Interviewer: The target is a BRCT domain-containing protein from Neobacillus, possibly just one domain of it: MFDDNHTFFDKIIVFIGELQQLEIKTAMQKVVDLGGVIKSGVSSKTHYLVIGIQDKSLVCEDGLSTEGEKAYDLINKEINIKVINESQFMSLIGYL

The starting nanobody, numbered sequentially along its chain, is: EVQLVESGGGLVQAGGSLRLSCVASGITLSDNLLAWYRQPPGNERDWVATIIDGITRYADSVKGRFTVSRDNAKNTLYLQMNSLEPEDTATYYCWDNWYRIWGQGTLVTVSS

In silico complex, binder last:
């Protein structure tokens, strides 16, 4: 049953990187349980971008993956996307 | 009252340095994505630098010259600007992505 007052209700959420405290699949399921929509890539329709730990062996010069670099380029032009880290995400879903 | 207040701007000679500060009140900057933007006279507001956690990103035009950092204990975002060029002349704004608020801006003028 959805809580239609929750921050994620009817919102598009994208994850990049890995979470330390939660498997990414579990995090995605929690978003869906709260009425949110998971997408695989950032777009101008994205409401929340959750930034996890980037694999350092796969990152570019600035410490971001190629996917992370594309996401940040979009965010620089589309400032309505809210960017949060794992701790903020965990708080929003009630694990903190 | 919720606000961001920039300071540290002024007139500086080319090649000089300035350190800008952005102090938040009424909110906690914490882990939010924070950014600096600048608006050159007669132009649109341009992205300068972004920080979230330990990841920083810079516009190509300022890479190697500017450094963004934050001090969560002081609720303050910083921009260290070195090797300033006349093209860096602009009003500089800080931005908190989570709260979607701008500061009022601080003017930096770089003379040749």
């Amino acid at each position: 049953m959805f809580d239609d007052n929750h921050t994620f209700f009817d919102k598009i959420i994208v994850f990049i990187g890995e979470l330390q405290q939660l498997e990414i699949k579990t995090a995605m399921q929690k978003v869906v349980d709260l009425g949110g929509v998971i997408k695989s890539g950032v777009s101008s329709k994205t409401h929340y971008l959750v930034i996890g730990i980037q694999d350092k062996s796969l990152v570019c010069e600035d410490g971001l993956s190629t996917e992370g670099e594309k996401a940040y380029d979009l965010i620089n032009k589309e400032i309505n996307i809210k960017v949060i880290n794992e701790s903020q995400f965990m708080s929003l879903i009630g694990y903190l | 009252e919720v606000q961001l207040v920039e300071s540290g701007g002024g007139l500086v000679q080319a090649g000089g340095s300035l350190r800008l500060s952005c102090v938040a009140s009424g909110i906690t900057l914490s882990d939010n994505l924070l950014a600096w933007y600048r608006q050159p006279p007669g132009n649109e507001r341009d992205w300068v630098a972004t920080i979230i956690d330990g990841i920083t990103r810079y516009a190509d035009s300022v890479k190697g010259r500017f450094t963004v950092s934050r001090d969560n204990a002081k609720n303050t975002l910083y921009l260290q600007m070195n090797s300033l060029e006349p093209e860096d002349t602009a009003t500089y704004y800080c931005w908190d992505n989570w709260y979607r608020i701008w500061g009022q801006g601080t003017l930096v003028t770089v003379s040749s």

Designer: All structures and binding effects here come from computation, with none of them measured.

Interviewer: The first round is T50->R, in the binder's CDR2. What does it do?

Designer: T50 only grazes Y72 and N76 on a target helix. The variant is a far poorer predicted binder, so the starting design remains the reference. No reliable pose emerges, and a long, charged arginine probably lacks room here.

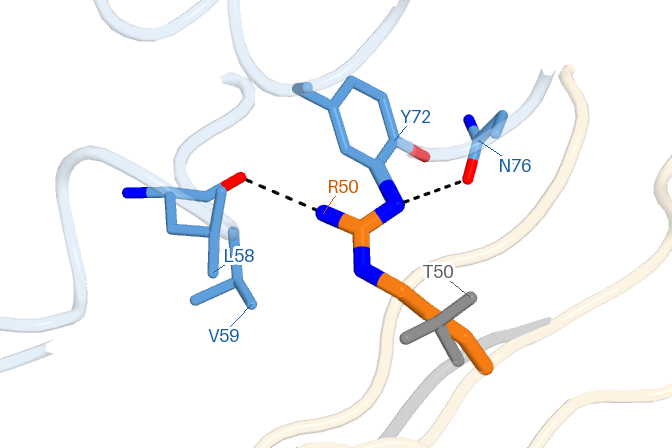
T50->R is shown near target Y72 and N76, with the old side chain gray, the new one orange and target residues blue. Here and below, any dashes link polar atoms that lie close in one sampled model; the text follows the consensus of the predictions, so the two can differ.

Interviewer: What about I52->V/N97->I?

Designer: I52 in CDR2 rests against target V83. N97 in CDR3 hydrogen bonds to the backbone of target I81 and V83 and touches K82. Predicted binding is greatly reduced, and the complex is uncertain. Isoleucine's side chain cannot make those hydrogen bonds, though either substitution could be responsible.

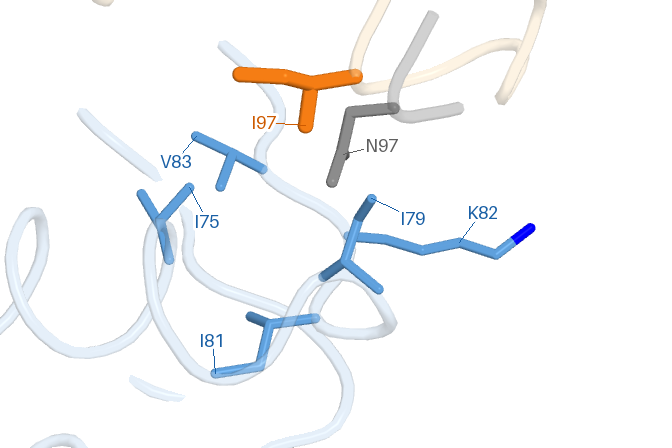
N97->I is shown with target I81, K82 and V83.

Interviewer: And N97->E, on its own?

Designer: This replaces the same backbone-binding asparagine, and it ranks much worse, with no dependable pose. Glutamate is longer and cannot donate a side-chain hydrogen bond, so it likely fits the target's exposed backbone poorly.

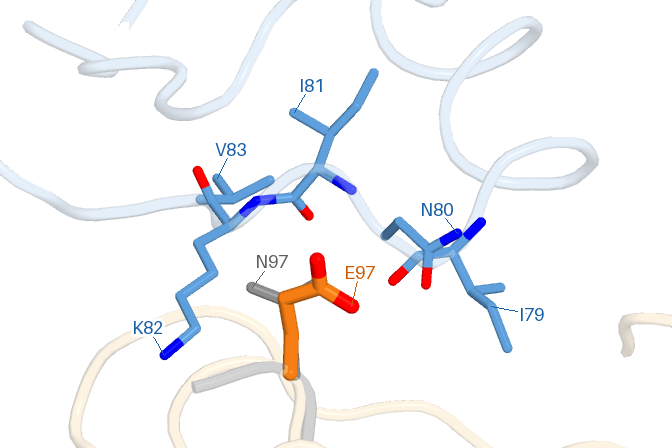
N97->E is overlaid on the reference pose beside target I81, K82 and V83.

Interviewer: How does T56->I fare in CDR2?

Designer: T56 has no consistent contact with the target. Predicted binding is essentially unchanged, and the reference stays. Isoleucine just brushes target D62, suggesting a peripheral position.

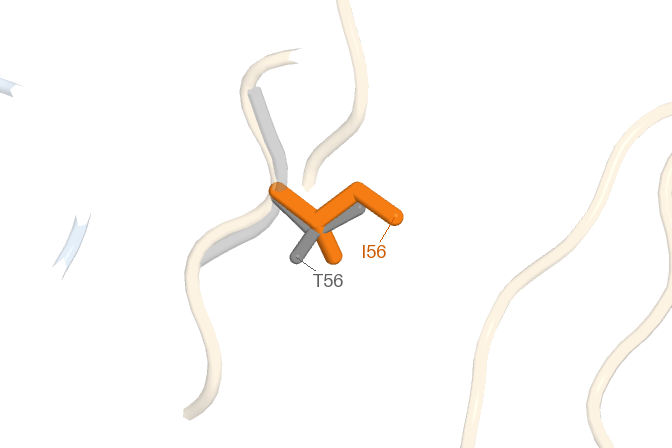
T56->I is shown with no target residue close enough to draw.

Interviewer: What happens with L33->I in CDR1?

Designer: L33 sits against V83 on a target strand. The substitution is computed to be strongly unfavorable, and the binder cannot be placed reliably. Isoleucine is similarly hydrophobic but branches nearer the backbone, so shape probably matters here.

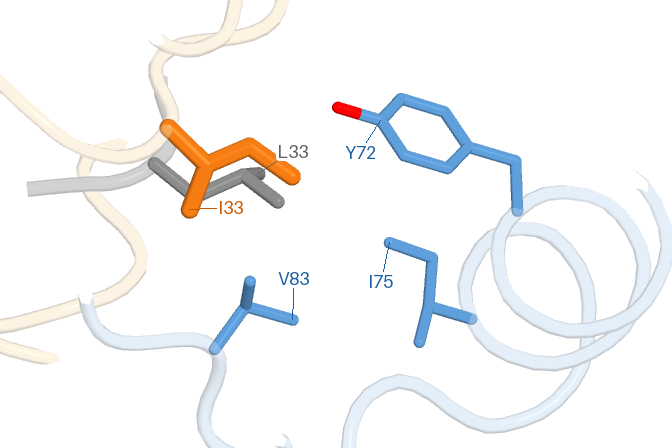
L33->I is shown with target Y72, I75 and V83.

Interviewer: Also in CDR1, what does D31->Q do?

Designer: D31 lies against N85 in a target loop and hydrogen bonds to it. The variant is a better predicted binder and becomes the reference. Q31 makes only light contact with target N85, S87 and Q88, which doesn't explain the gain. A longer, neutral side chain may suit this polar edge.

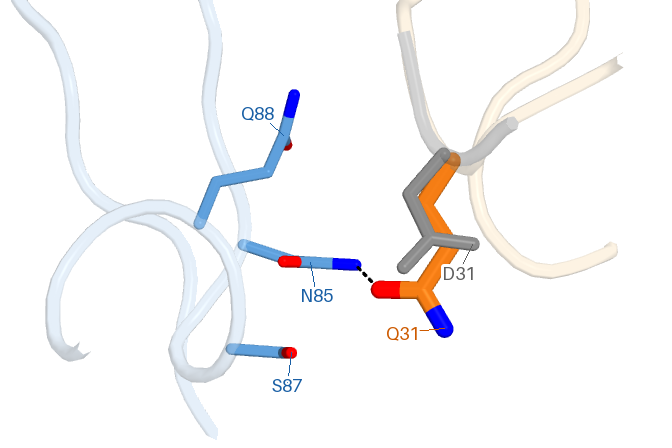
D31->Q is shown with target N85, S87 and Q88.

Interviewer: With Q31 in place, how does R57->P compare?

Designer: R57 in CDR2 forms salt bridges with target D62, E69 and D73 and leans on Y72. The variant ranks worse and is set aside. Proline still meets Y72, but the salt bridges go, as does binder I52's contact with Y72. Losing the charge pairing is a plausible cause.

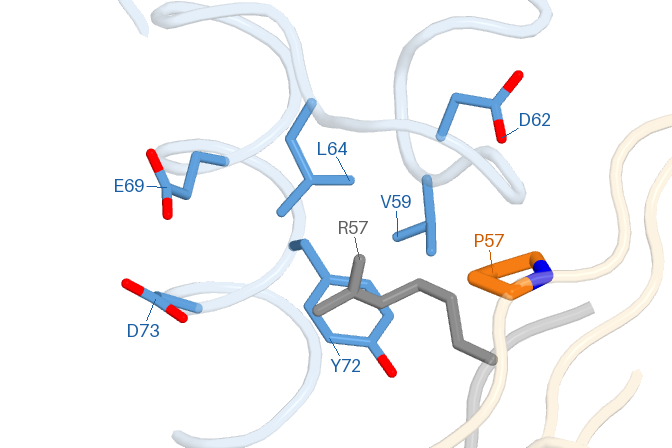
R57->P is shown with target D62, E69, Y72 and D73.

Interviewer: What about N97->D?

Designer: N97 is bonded to the backbone of target I81 and V83. Predicted binding is reduced. Aspartate keeps the V83 bond but loses the one to I81, probably because it matches asparagine's size without its donor group. Nearby, binder W98 trades target Y48 for Q88, and binder R100 loses its bond to the target's N80 backbone.

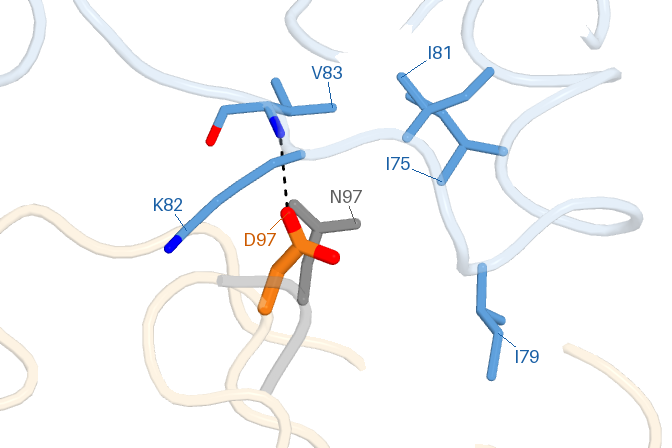
N97->D is shown with target I81, K82 and V83.

Interviewer: And R57->S?

Designer: This removes the arginine that meets target Y72 and the acidic D62, E69 and D73. It is computed to be unfavorable. The binder adopts another pose, with serine against target K25, so the salt bridges may help orient this reference.

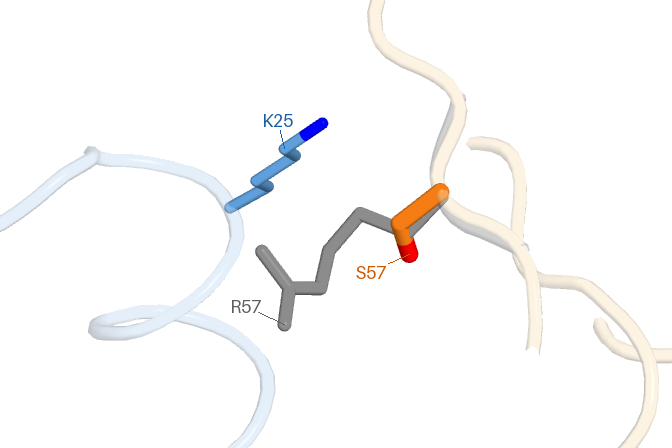
R57->S is shown near target K25, with the reference overlaid on the variant's pose.

Interviewer: What does I52->F bring?

Designer: In the reference, I52 touches target Y72 and V83. Predicted binding is greatly improved, and this variant takes over as the reference. F52 lies against target I51, V83, I84 and N85. The broad ring likely covers this mostly hydrophobic strand surface more fully than isoleucine does.

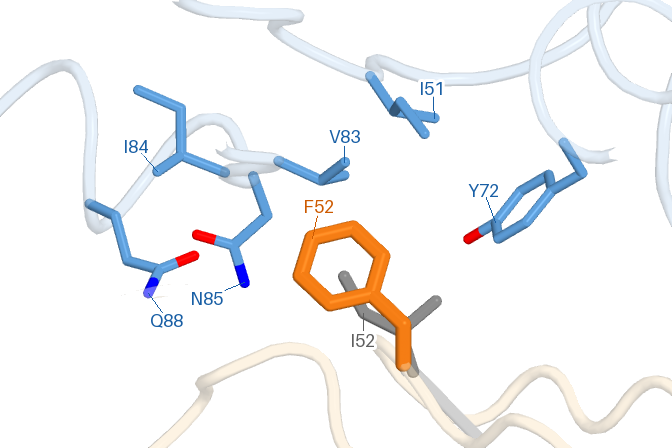
I52->F is shown with target I51, Y72, V83, I84 and N85.

Interviewer: How about L33->W/N97->Y?

Designer: L33 contacts target V83, while N97 touches K82 and bonds to the I81 and V83 backbone. The pair ranks far worse and yields no trustworthy pose. Both rings may crowd the same target strand, but their effects can't be separated.

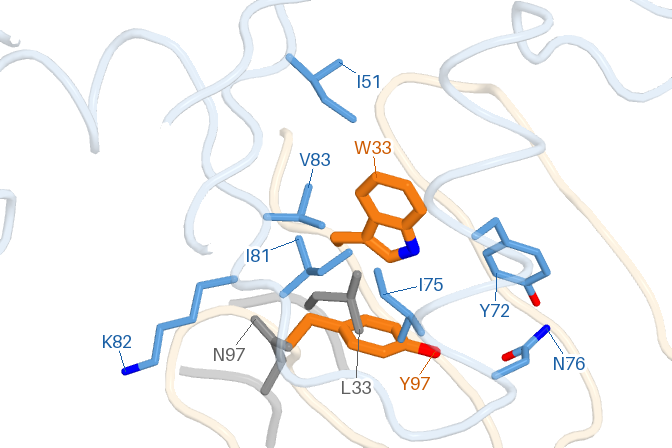
L33->W/N97->Y is shown with target I75, I81, K82 and V83.

Interviewer: What comes of R57->P/R100->Q?

Designer: R57 now pairs with target D62 and D73 and touches L64 and Y72. R100 in CDR3 bonds to the target's N80 backbone but lies against K82, another positive charge. The pair is computed to be favorable, and both substitutions enter the reference.

P57 keeps the Y72 contact, while Q100 stays beside K82 and bonds to the target's I79 backbone. Binder Y37 and W102 gain contact with I79, and binder T50 bonds to target N76. Relieving charge repulsion may help. However, the earlier R57->P variant lacks F52 as well as Q100, so neither substitution can take the credit alone.

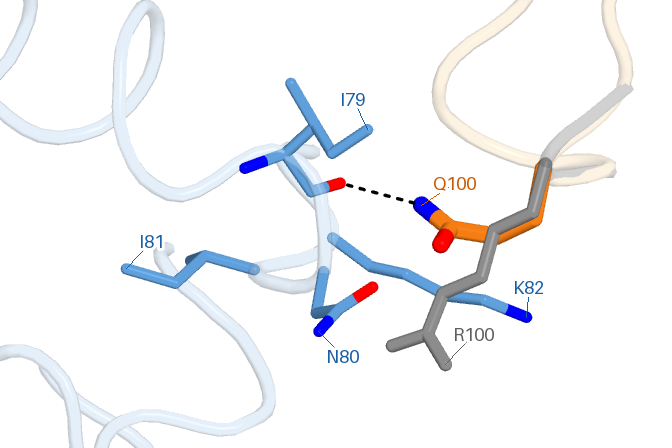
R100->Q is shown with target I79, N80, I81 and K82.

Interviewer: From there, what does Q31->N/L33->V do?

Designer: In this reference, Q31 bonds to target N85 and touches Q88, and L33 meets V83. The result is a much poorer predicted binder. N31 only skims its partners, V33 still reaches V83, and binder T50 and F52 pick up target Y72. Both side chains are shorter, and either might loosen CDR1's fit.

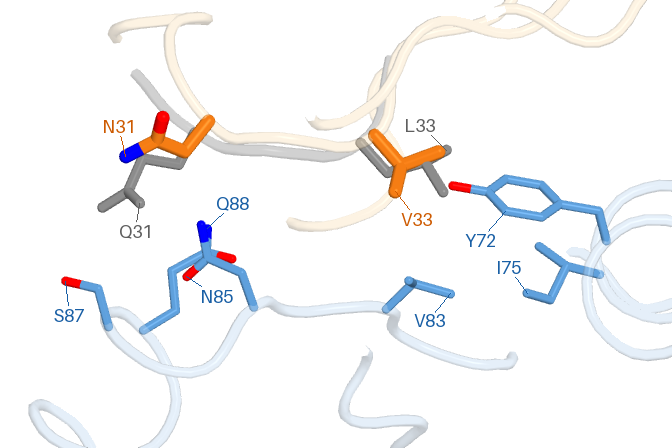
Q31->N/L33->V is shown with target V83, N85 and Q88.

Interviewer: And T50->S/W95->P?

Designer: T50 hydrogen bonds to target N76, and W95 in CDR3 covers I79 in a target loop. Predicted binding is sharply reduced, leaving the pose unresolved. Serine retains a hydroxyl, whereas proline removes a large ring and constrains the backbone. That makes W95->P the likelier cause, though it isn't isolated.

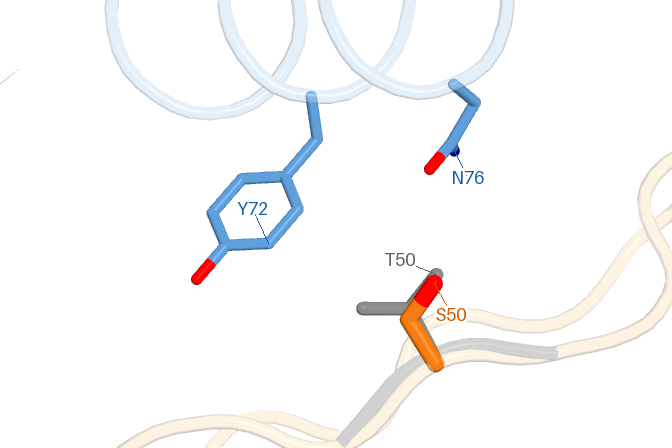
T50->S is overlaid on the reference pose near target Y72 and N76.

Interviewer: How does L33->F rank?

Designer: It replaces the leucine on target V83, and ranks far worse. F33 reaches target Y72 and I75 as well as V83, and binder T50 and P57 gain contacts with target Y72 and L64, respectively. But binder W47 and T50 lose their bonds to target N76, and binder Y37 leaves I79. The ring seems to shift the interface at its neighbors' expense.

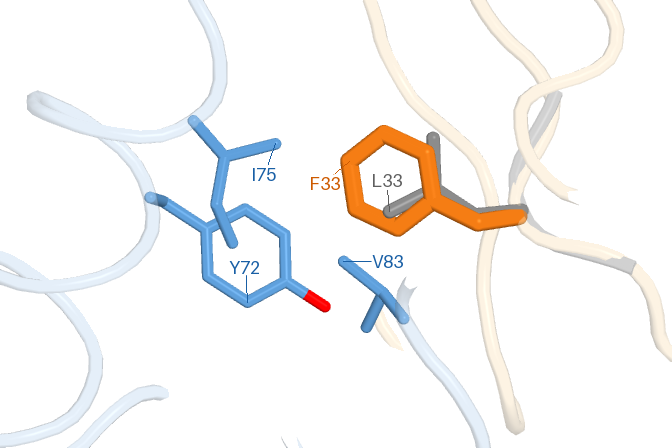
L33->F is shown with target Y72, I75 and V83.

Interviewer: What about D53->P/I55->M in CDR2?

Designer: D53 lightly touches target N85, and I55 rests on L64 in a target loop. Together the substitutions are computed to be highly unfavorable. P53 still skims N85, and M55 keeps L64 and reaches target Y72, as does binder W47. Yet binder Q31 loses target Q88, and binder Y37 loses N76 and I79. Proline may reshape the loop, but methionine could also contribute.

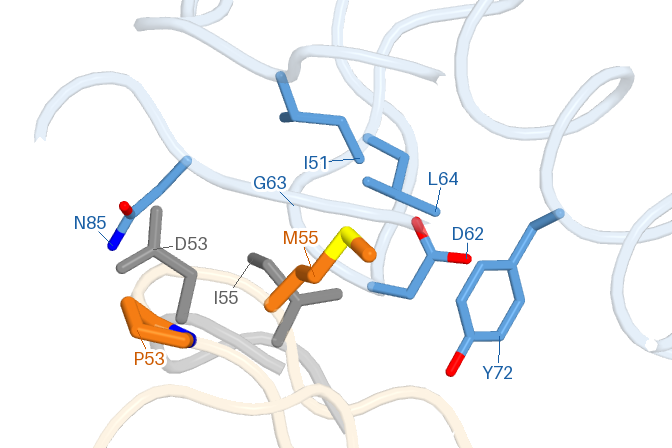
D53->P/I55->M is shown with target L64, Y72 and N85.

Interviewer: And L33->M/F52->I?

Designer: L33 touches target V83, and F52 spans I51, V83, I84 and N85. This is a far poorer predicted binder. M33 adds target I75, but I52 retains only V83. Binder Q31 loses its hold on target N85 and Q88, and binder I55 leaves L64. Undoing I52->F probably accounts for some of this, with methionine's share unknown.

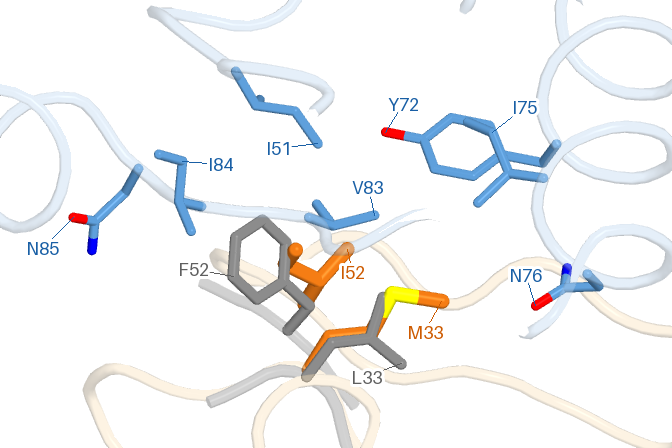
L33->M/F52->I is shown with target I51, I75, V83, I84 and N85.

Interviewer: What does N97->P do?

Designer: N97 bonds to the backbone of target I81 and V83 and sits against K82 and V83. Predicted binding is heavily reduced, with no credible pose. Like the other replacements here, proline lacks asparagine's side-chain amide, and it may also distort CDR3.

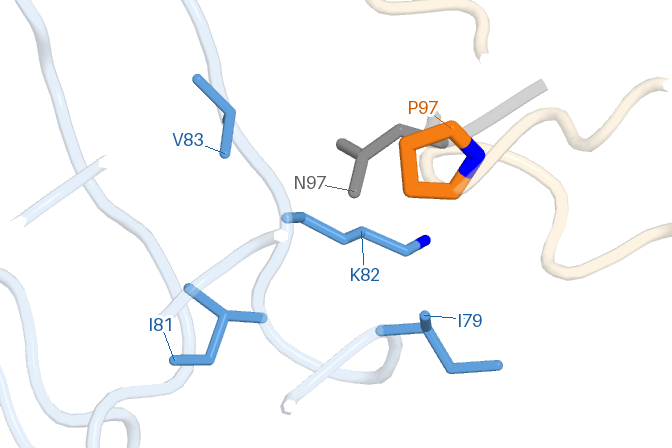
N97->P is overlaid on the reference pose beside target I81, K82 and V83.

Interviewer: Which design is best overall?

Designer: The one carrying D31->Q/I52->F/R57->P/R100->Q, a far better predicted binder than the start, with a confidently modelled interface: EVQLVESGGGLVQAGGSLRLSCVASGITLSQNLLAWYRQPPGNERDWVATIFDGITPYADSVKGRFTVSRDNAKNTLYLQMNSLEPEDTATYYCWDNWYQIWGQGTLVTVSS

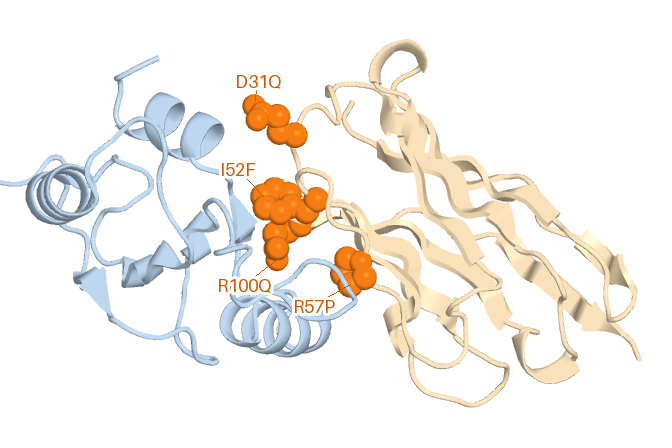
The whole final complex is shown with the target pale blue, the binder pale orange and side chains that differ from the start as orange spheres.

Interviewer: So what does this target want from a binder?

Designer: The predictions favor a close fit along the target's I81 to N85 stretch. That means asparagine at binder position 97 to hydrogen bond with the backbone, leucine at 33 against V83, and phenylalanine at 52 over I51, V83 and I84. Binder W98, never varied, covers target Y48, K82, I84 and L92.

Around that core, the best model has binder aromatics Y37, W95 and W102 on target I79, with binder Y37, W47 and T50 bonding to N76. Neutral glutamine is favored at binder position 31, near target N85 and Q88. Arginine at 57 ranks above proline or serine in the earlier reference, but alongside F52 the pairing of P57 with Q100 is preferred.

The predictions argue against replacing binder N97 or L33, even with similar residues, and against arginine at 50. Prolines at 53 and 95 are suspect, though each appears only with another substitution. Extra contacts at one position are not enough when the surrounding ones are lost.